Biochemist: The target is a Zn-ribbon domain-containing OB-fold protein from Bacillota, possibly just one domain of it.

Target sequence: MNSELKPVMEGIFDAGASPRLIGAICSKCNQKFFPKPMVCPHCLGEVEDVKLSPEGKLYTYAVLRTKAPYGLPQPYAVGWVDLEDDGLRIFSLLDPEKISELDFGKQVTLRVGAIGVDNNGQPCLRYYFTTKKKGCD

Starting minibinder sequence: GLTDDELVREARNAARVLKLAQGMPASARYLLRRGISATARELRSRGFRVIEREYDITIEAPN

Folding the sequences together gives this model.
């Protein structure tokens, strides 16, 4: 379903069957970062790509009911997601089909899907987090 | 339509997200700011006083 579209930005996520965000890990201090910095901001060491946890916890979110840029759905939701296994808090779109399920502390899972358009107006893949179904991996 | 309380709650949730957005890319801030401005406009049409700041909003009920 998603394999024929280009990502909105290259190098940010892997869109395979088990999608993952691509962050950075410092080879010296083993801290992780997202988005990827050029060098480790903690120790100035080199960083390498690392796949981040697809599971997170919703720290805070907002539902926005206006017409969105980039062809995003109306309403759309965004929020801060804690990737506790990675020690990161990241900003993300949230699943517009699951807005009624959003609440602070909700467990969420990464998805990649066809949402909106890129800067050329072409359909593209974006990452988002959706509420986690009970008992699912 | 949303009730006044629901709309105020959504606006306050957006303010919390915005407050953490310092240092984030302009495109992500734009997405958030655009939605907040529309919510503020709706609240004003209902008689609320809304003051928009770069990383916060203030909402006061009608007089």

Structural biologist: Every structure and every change in binding here is computed, not measured.

Biochemist: I'd welcome your opinion on whether M24E pushes the binder's affinity up or down.

Structural biologist: Down, by prediction. Met24, in the loop between the binder's first and second helices, rests against the target's Trp80 and Phe91. With glutamate, the complex can't be modelled reliably. A charge is probably a poor substitute for a greasy side chain beside those rings.

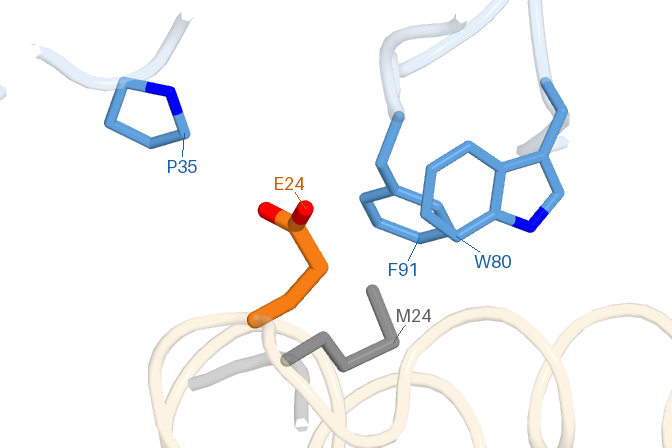
Close-up of M24E near target Trp80 and Phe91, with the old side chain gray, the new one orange and target residues blue. The close-ups each come from a single predicted structure, whose polar contacts are dashed; some don't hold up in repeat predictions, and the text doesn't count them.

Biochemist: Does G35I make this a better binder?

Structural biologist: No, it's predicted to be about the same. Gly35, in the binder's second helix, makes a backbone hydrogen bond to target Tyr76. Isoleucine instead nestles against Leu64, Tyr76 and Val78, but the binder shifts, gaining contact with Phe91 while its Leu31 and Ala38 leave target Pro69 and Thr66. The gains and losses may cancel.

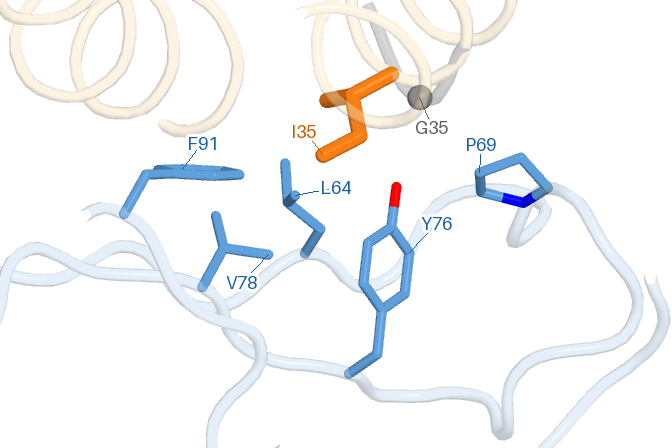
G35I with target Leu64, Tyr76 and Val78, the old binder laid onto the new pose.

Biochemist: I'm tempted to drop V17A from the panel. Would that mean missing a better binder?

Structural biologist: No, drop it; predicted binding declines. Val17, in the binder's first helix, sits against target Thr60, Tyr61, Ala62 and Trp80, with a backbone hydrogen bond to Trp80. Alanine keeps that bond but loses the packing, presumably being too small to fill the space.

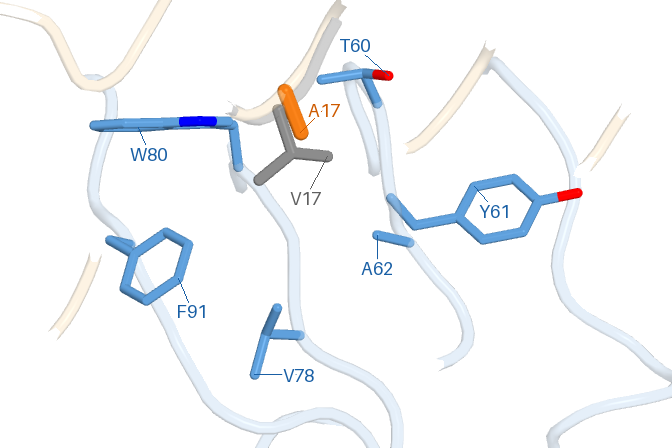
V17A among target Thr60, Tyr61, Ala62 and Trp80.

Biochemist: Tell me whether the S27R mutant gains or loses affinity for the target.

Structural biologist: It gains predicted affinity. Ser27, in the binder's second helix, has no lasting contact with the target, whereas arginine reaches Tyr70 in a target loop. A long side chain can lie along an aromatic ring, which may outweigh the loss of binder Ala38's contact with target Thr66. This mutant becomes the working design.

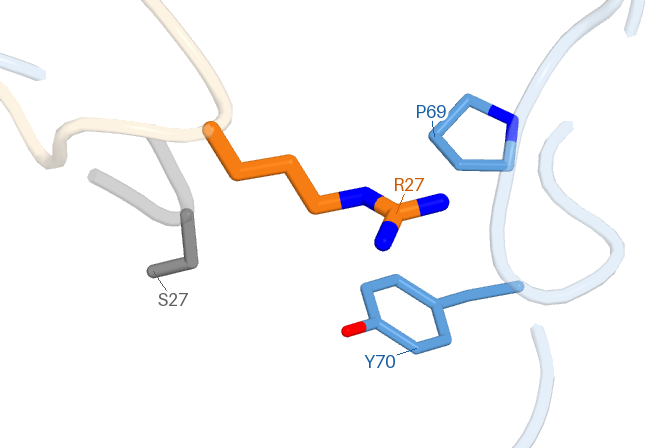
S27R beside target Pro69 and Tyr70.

Biochemist: Would you expect L2Y to push affinity up or down?

Structural biologist: Down, and by a long way in the prediction. Leu2, near the binder's N-terminus, leans on target Arg65. Tyrosine keeps that contact and adds a hydrogen bond to it. But despite some gains elsewhere, binder Arg16, Val17 and Arg27 lose their packing against target Thr60, Trp80 and Tyr70, respectively. Accommodating the ring may disturb the wider interface.

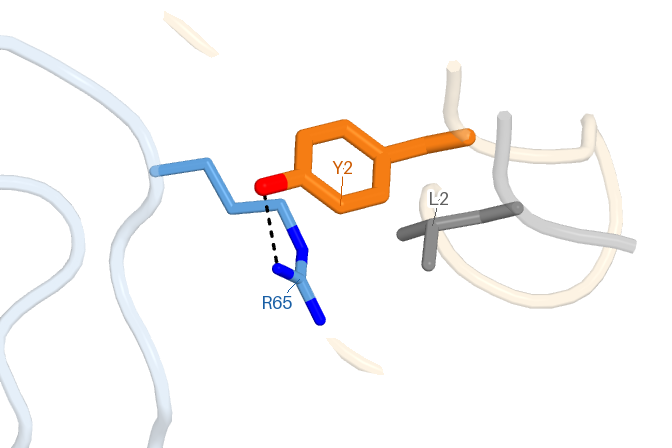
L2Y next to target Arg65.

Biochemist: Does R27Y improve on the working design?

Structural biologist: No, it's computed to bind worse. The binder's Arg27 lies against target Tyr70, but tyrosine finds no stable partner, and binder Arg16 also loses target Thr60. A rigid ring probably can't follow the path of arginine's flexible chain.

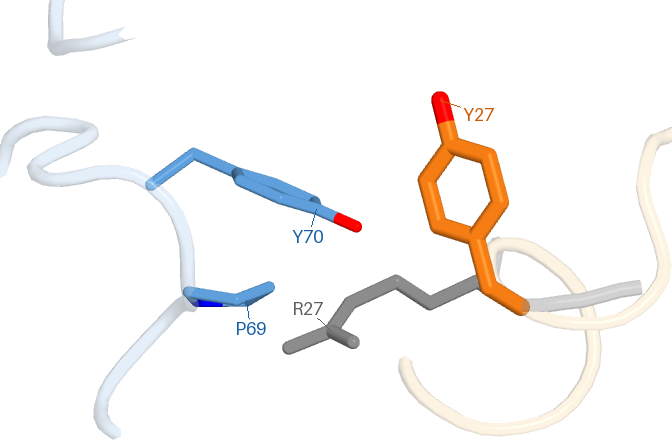
R27Y beside target Pro69 and Tyr70.

Biochemist: If I leave out R27D, am I missing a better binder?

Structural biologist: No, predicted binding falls sharply. Aspartate only grazes target Tyr70, where arginine makes proper contact, and binder Leu32 comes away from target Leu64. A short, negatively charged side chain seems badly suited to this aromatic neighbour.

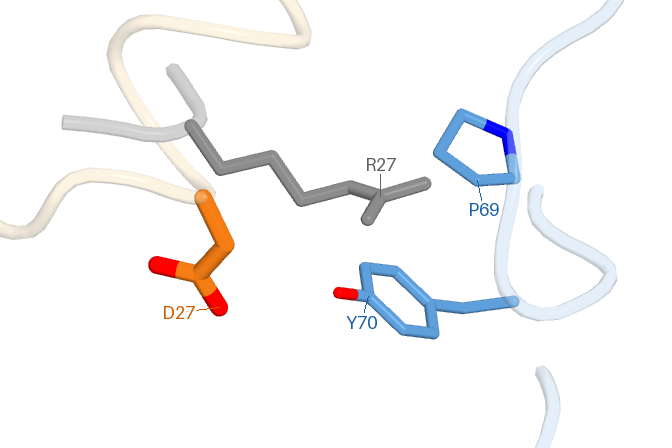
R27D beside target Pro69 and Tyr70.

Biochemist: Does the V17I mutant gain or lose affinity?

Structural biologist: It's predicted to lose a great deal. The binder's Val17 fits against target Thr60, Tyr61, Ala62 and Trp80, and with isoleucine no trustworthy binding arrangement emerges. Isoleucine is only one methylene larger, so I infer a tight space, underfilled by alanine and overfilled by isoleucine.

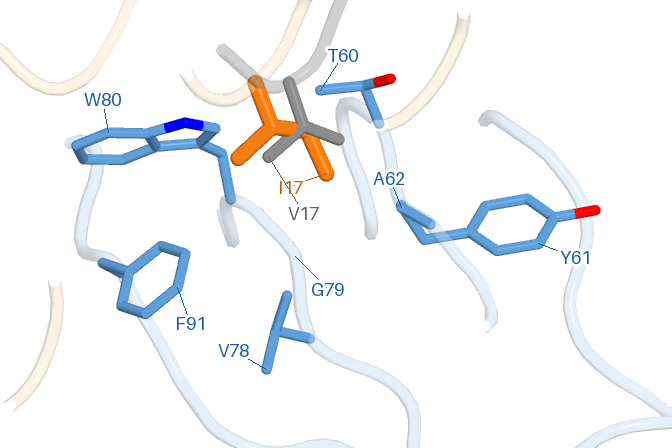
V17I among target Thr60, Tyr61, Ala62 and Trp80.

Biochemist: What's your view on L20M: affinity up or down?

Structural biologist: Far down, according to the modelling. Leu20, in the binder's first helix, contacts target Tyr59 and Trp80, and so does methionine. Binder Arg16 loses target Thr60, while the second helix gains contacts with target Pro69, Leu72 and Tyr76. Those changes don't explain so large a drop.

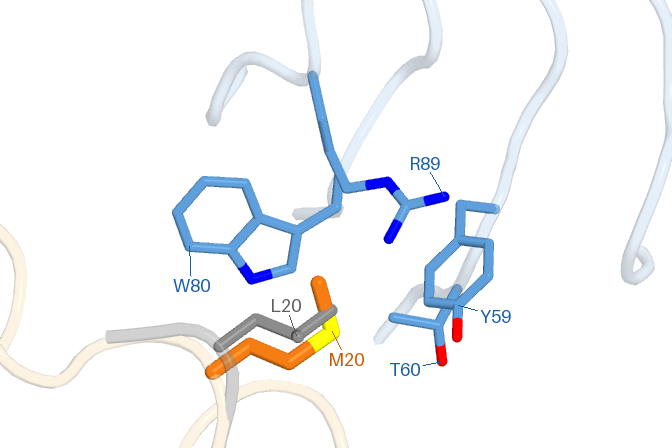
L20M against target Tyr59 and Trp80.

Biochemist: Does V17A make a better binder now that Arg27 is in place?

Structural biologist: No, a far worse one in the prediction. Of valine's packing partners on the target, alanine retains only Tyr61, though the backbone hydrogen bond to Trp80 survives. Binder Ala14 picks up target Ala62, but binder Arg34 loses its hydrogen bond to the target's Lys67 backbone. Again, a methyl group seems too little to fill this site.

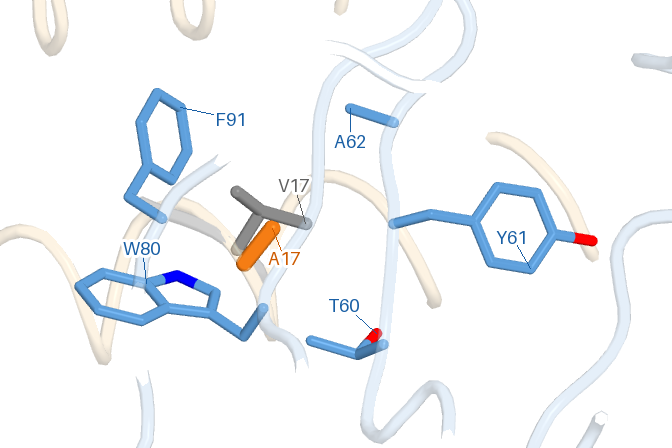
V17A with target Thr60, Tyr61, Ala62 and Trp80.

Biochemist: I'm inclined to skip E10M. Would I be passing up a better binder?

Structural biologist: No, skip it; computed binding declines steeply. Glu10, in the binder's first helix, forms a salt bridge with target Arg65. Methionine has no charge to offer, and the mutant can't be placed on the target with confidence. That suggests the charge pair helps hold the binder in position.

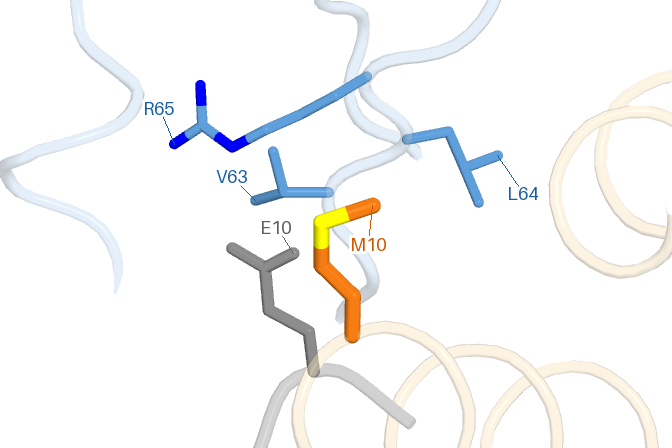
E10M near target Val63, Leu64 and Arg65.

Biochemist: Tell me whether M24Q gains or loses affinity.

Structural biologist: It loses predicted affinity. Glutamine keeps methionine's contact with target Trp80 but gives up Phe91. The binder gains contacts around target Pro69 and Tyr70 and loses others at Thr60, Leu64 and Lys67. Since both glutamate and neutral glutamine fall short, this spot probably wants a nonpolar side chain.

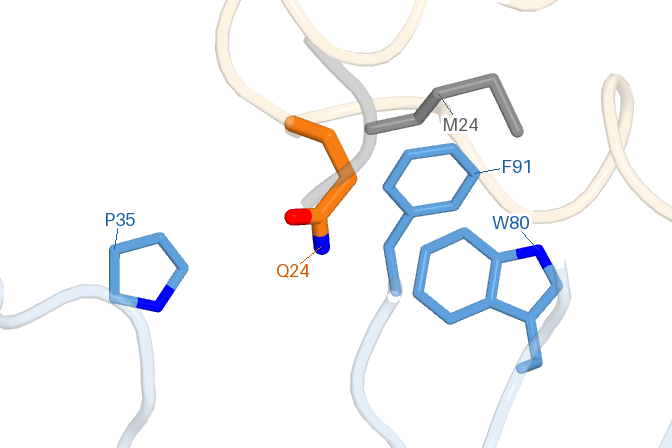
M24Q by target Trp80 and Phe91.

Biochemist: Which way does R27M move the binder's affinity?

Structural biologist: Neither direction, the prediction suggests. Methionine only brushes target Tyr70, yet does about as well as arginine, so neither the positive charge nor close contact with that ring looks essential. What the two share, and serine, tyrosine and aspartate lack, is a long, flexible chain. The working design keeps Arg27.

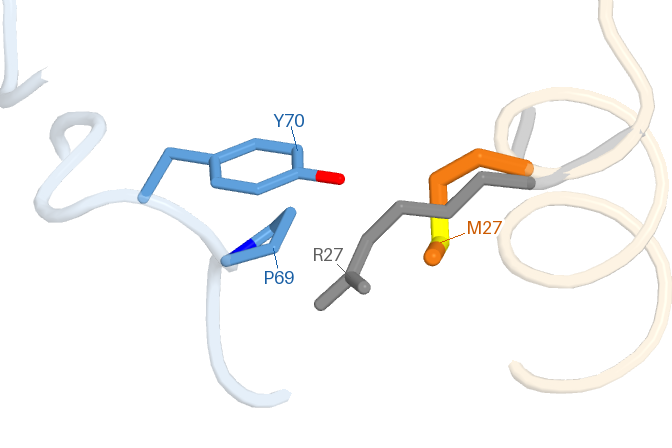
R27M beside target Pro69 and Tyr70.

Biochemist: Is the binder any better with G35E?

Structural biologist: Yes, it's predicted to bind better. In the working design, Gly35 makes only glancing contact with target Leu64 and Thr66. Glutamate lies along Leu64 and hydrogen bonds to the backbone of Arg65 and Thr66, and to Thr66's side chain. Its carboxylate can accept bonds from backbone amides and a hydroxyl, which likely suits this loop. The working design now carries S27R and G35E.

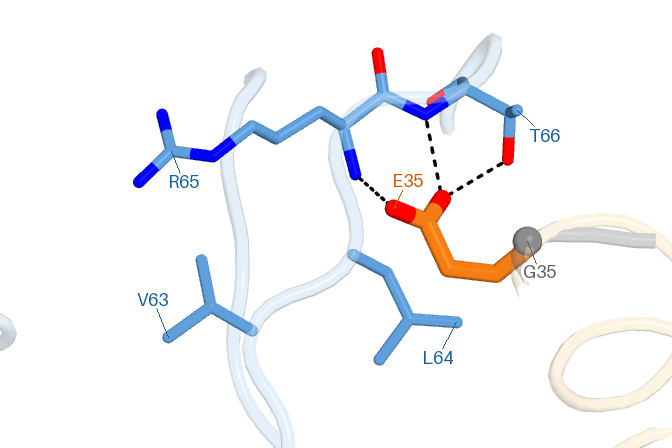
G35E with target Leu64, Arg65 and Thr66.

Biochemist: Suppose I drop V17E from the panel. Do I miss a better binder?

Structural biologist: No, it's expected to bind far worse. The binder adopts a different pose, in which glutamate abandons valine's site at target Thr60, Tyr61, Ala62 and Trp80. It contacts target Pro35 and Phe91 instead, hydrogen bonding to the Phe91 backbone. The original site probably can't accommodate a larger, charged group.

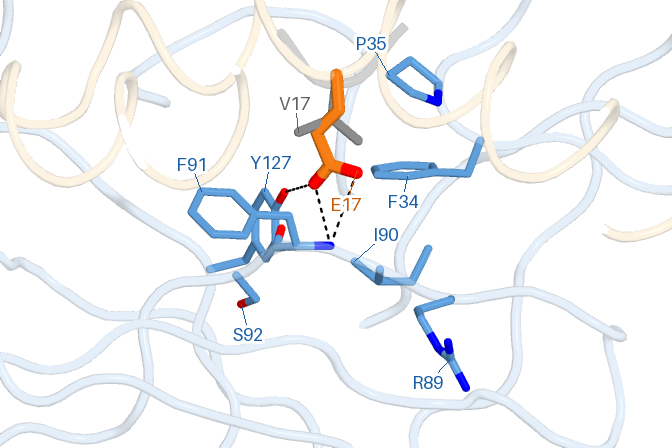
V17E with target Pro35 and Phe91, the old binder laid onto the new pose.

Biochemist: Does the L20Y mutant gain affinity or lose it?

Structural biologist: Neither; predicted affinity is about unchanged. Tyrosine keeps leucine's contacts with target Tyr59 and Trp80 and adds a hydrogen bond to Tyr59, to no clear benefit. Perhaps a branched or ring-shaped side chain sits against these aromatics better than flexible methionine does. Leu20 stays in the working design.

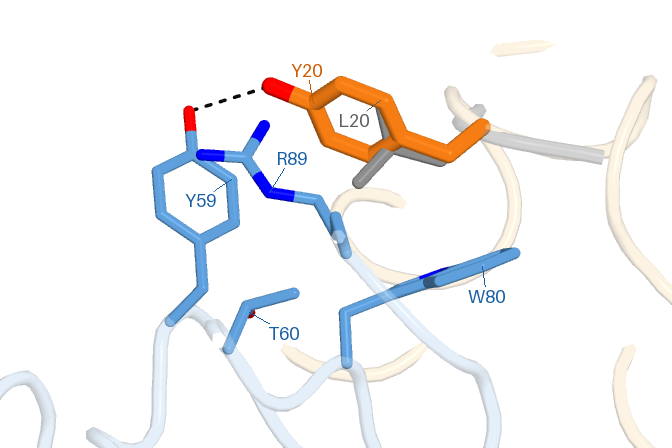
L20Y against target Tyr59 and Trp80.

Biochemist: I'd like your opinion on whether E35M raises or lowers affinity.

Structural biologist: It lowers the computed affinity. Methionine preserves glutamate's contact with target Leu64 but loses the hydrogen bonds to Arg65 and Thr66. Together with isoleucine's failure to improve on glycine, that points to the polar tip as the source of glutamate's advantage.

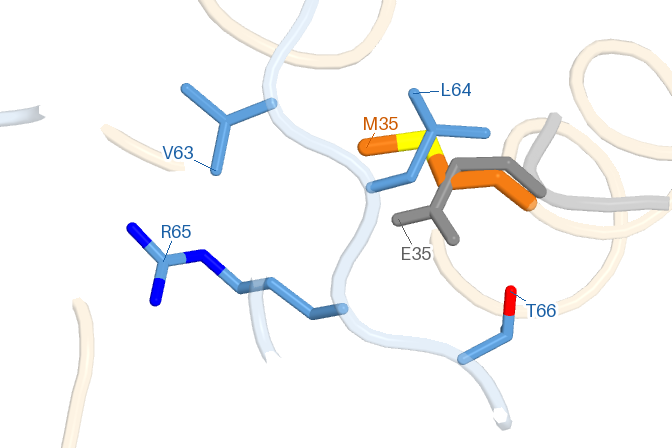
E35M with target Leu64, Arg65 and Thr66.

Biochemist: Does L31E give a better binder?

Structural biologist: No, it's much the same by prediction. Leu31, in the binder's second helix, touches target Pro69, and glutamate does too, while binder Glu35 picks up some packing with target Arg65. The position may be exposed enough for the charge to stay in water. The working design keeps leucine.

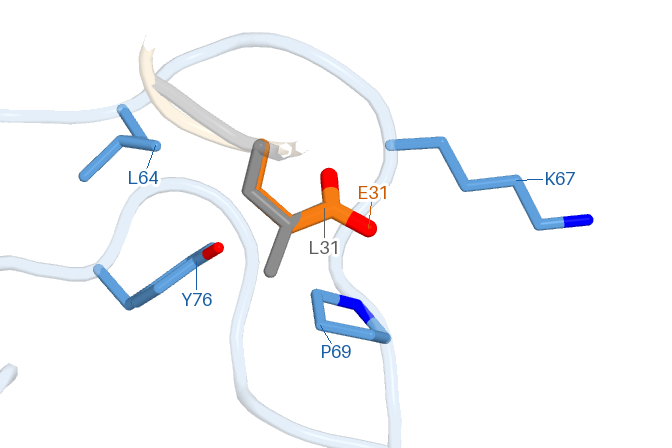
L31E near target Lys67, Pro69 and Tyr76.

Biochemist: Which design comes out best overall?

Structural biologist: The one carrying S27R and G35E. It's predicted to bind far better than the starting design, and its interface is modelled with confidence.

Its sequence: GLTDDELVREARNAARVLKLAQGMPARARYLLRREISATARELRSRGFRVIEREYDITIEAPN

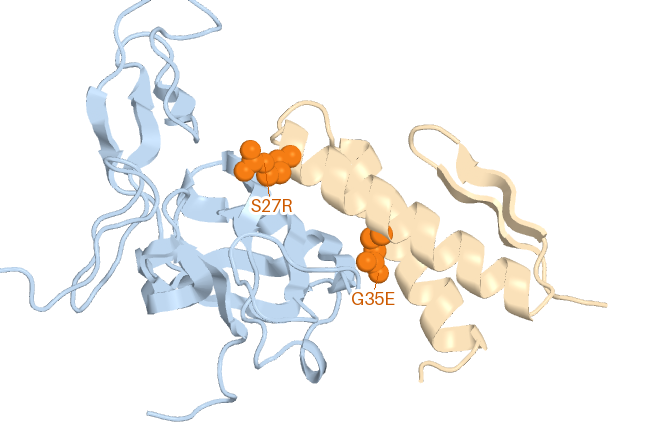
The whole final complex, with the target pale blue, the binder pale orange and the side chains that differ from the start as orange spheres.

Biochemist: So what does this target want from a binder?

Structural biologist: The predictions favor a closely fitted nonpolar surface against the target's strands. That means valine at binder position 17, against target Thr60, Tyr61, Ala62 and Trp80; leucine or tyrosine at 20, against Tyr59 and Trp80; and methionine at 24, across Trp80 and Phe91.

At the target's loop, they favor glutamate at binder position 10 to pair with Arg65, and glutamate at 35 to hydrogen bond with Arg65 and Thr66. Binder position 27, by target Tyr70, does best with a long, flexible side chain such as arginine or methionine, while 31 accepts leucine or glutamate.

They argue against shrinking, enlarging or charging the binder's Val17, putting a polar residue at 24, or using methionine at 10, 20 or 35. They also disfavor aspartate or tyrosine at 27, and tyrosine in place of Leu2, where an added hydrogen bond comes with lost packing elsewhere.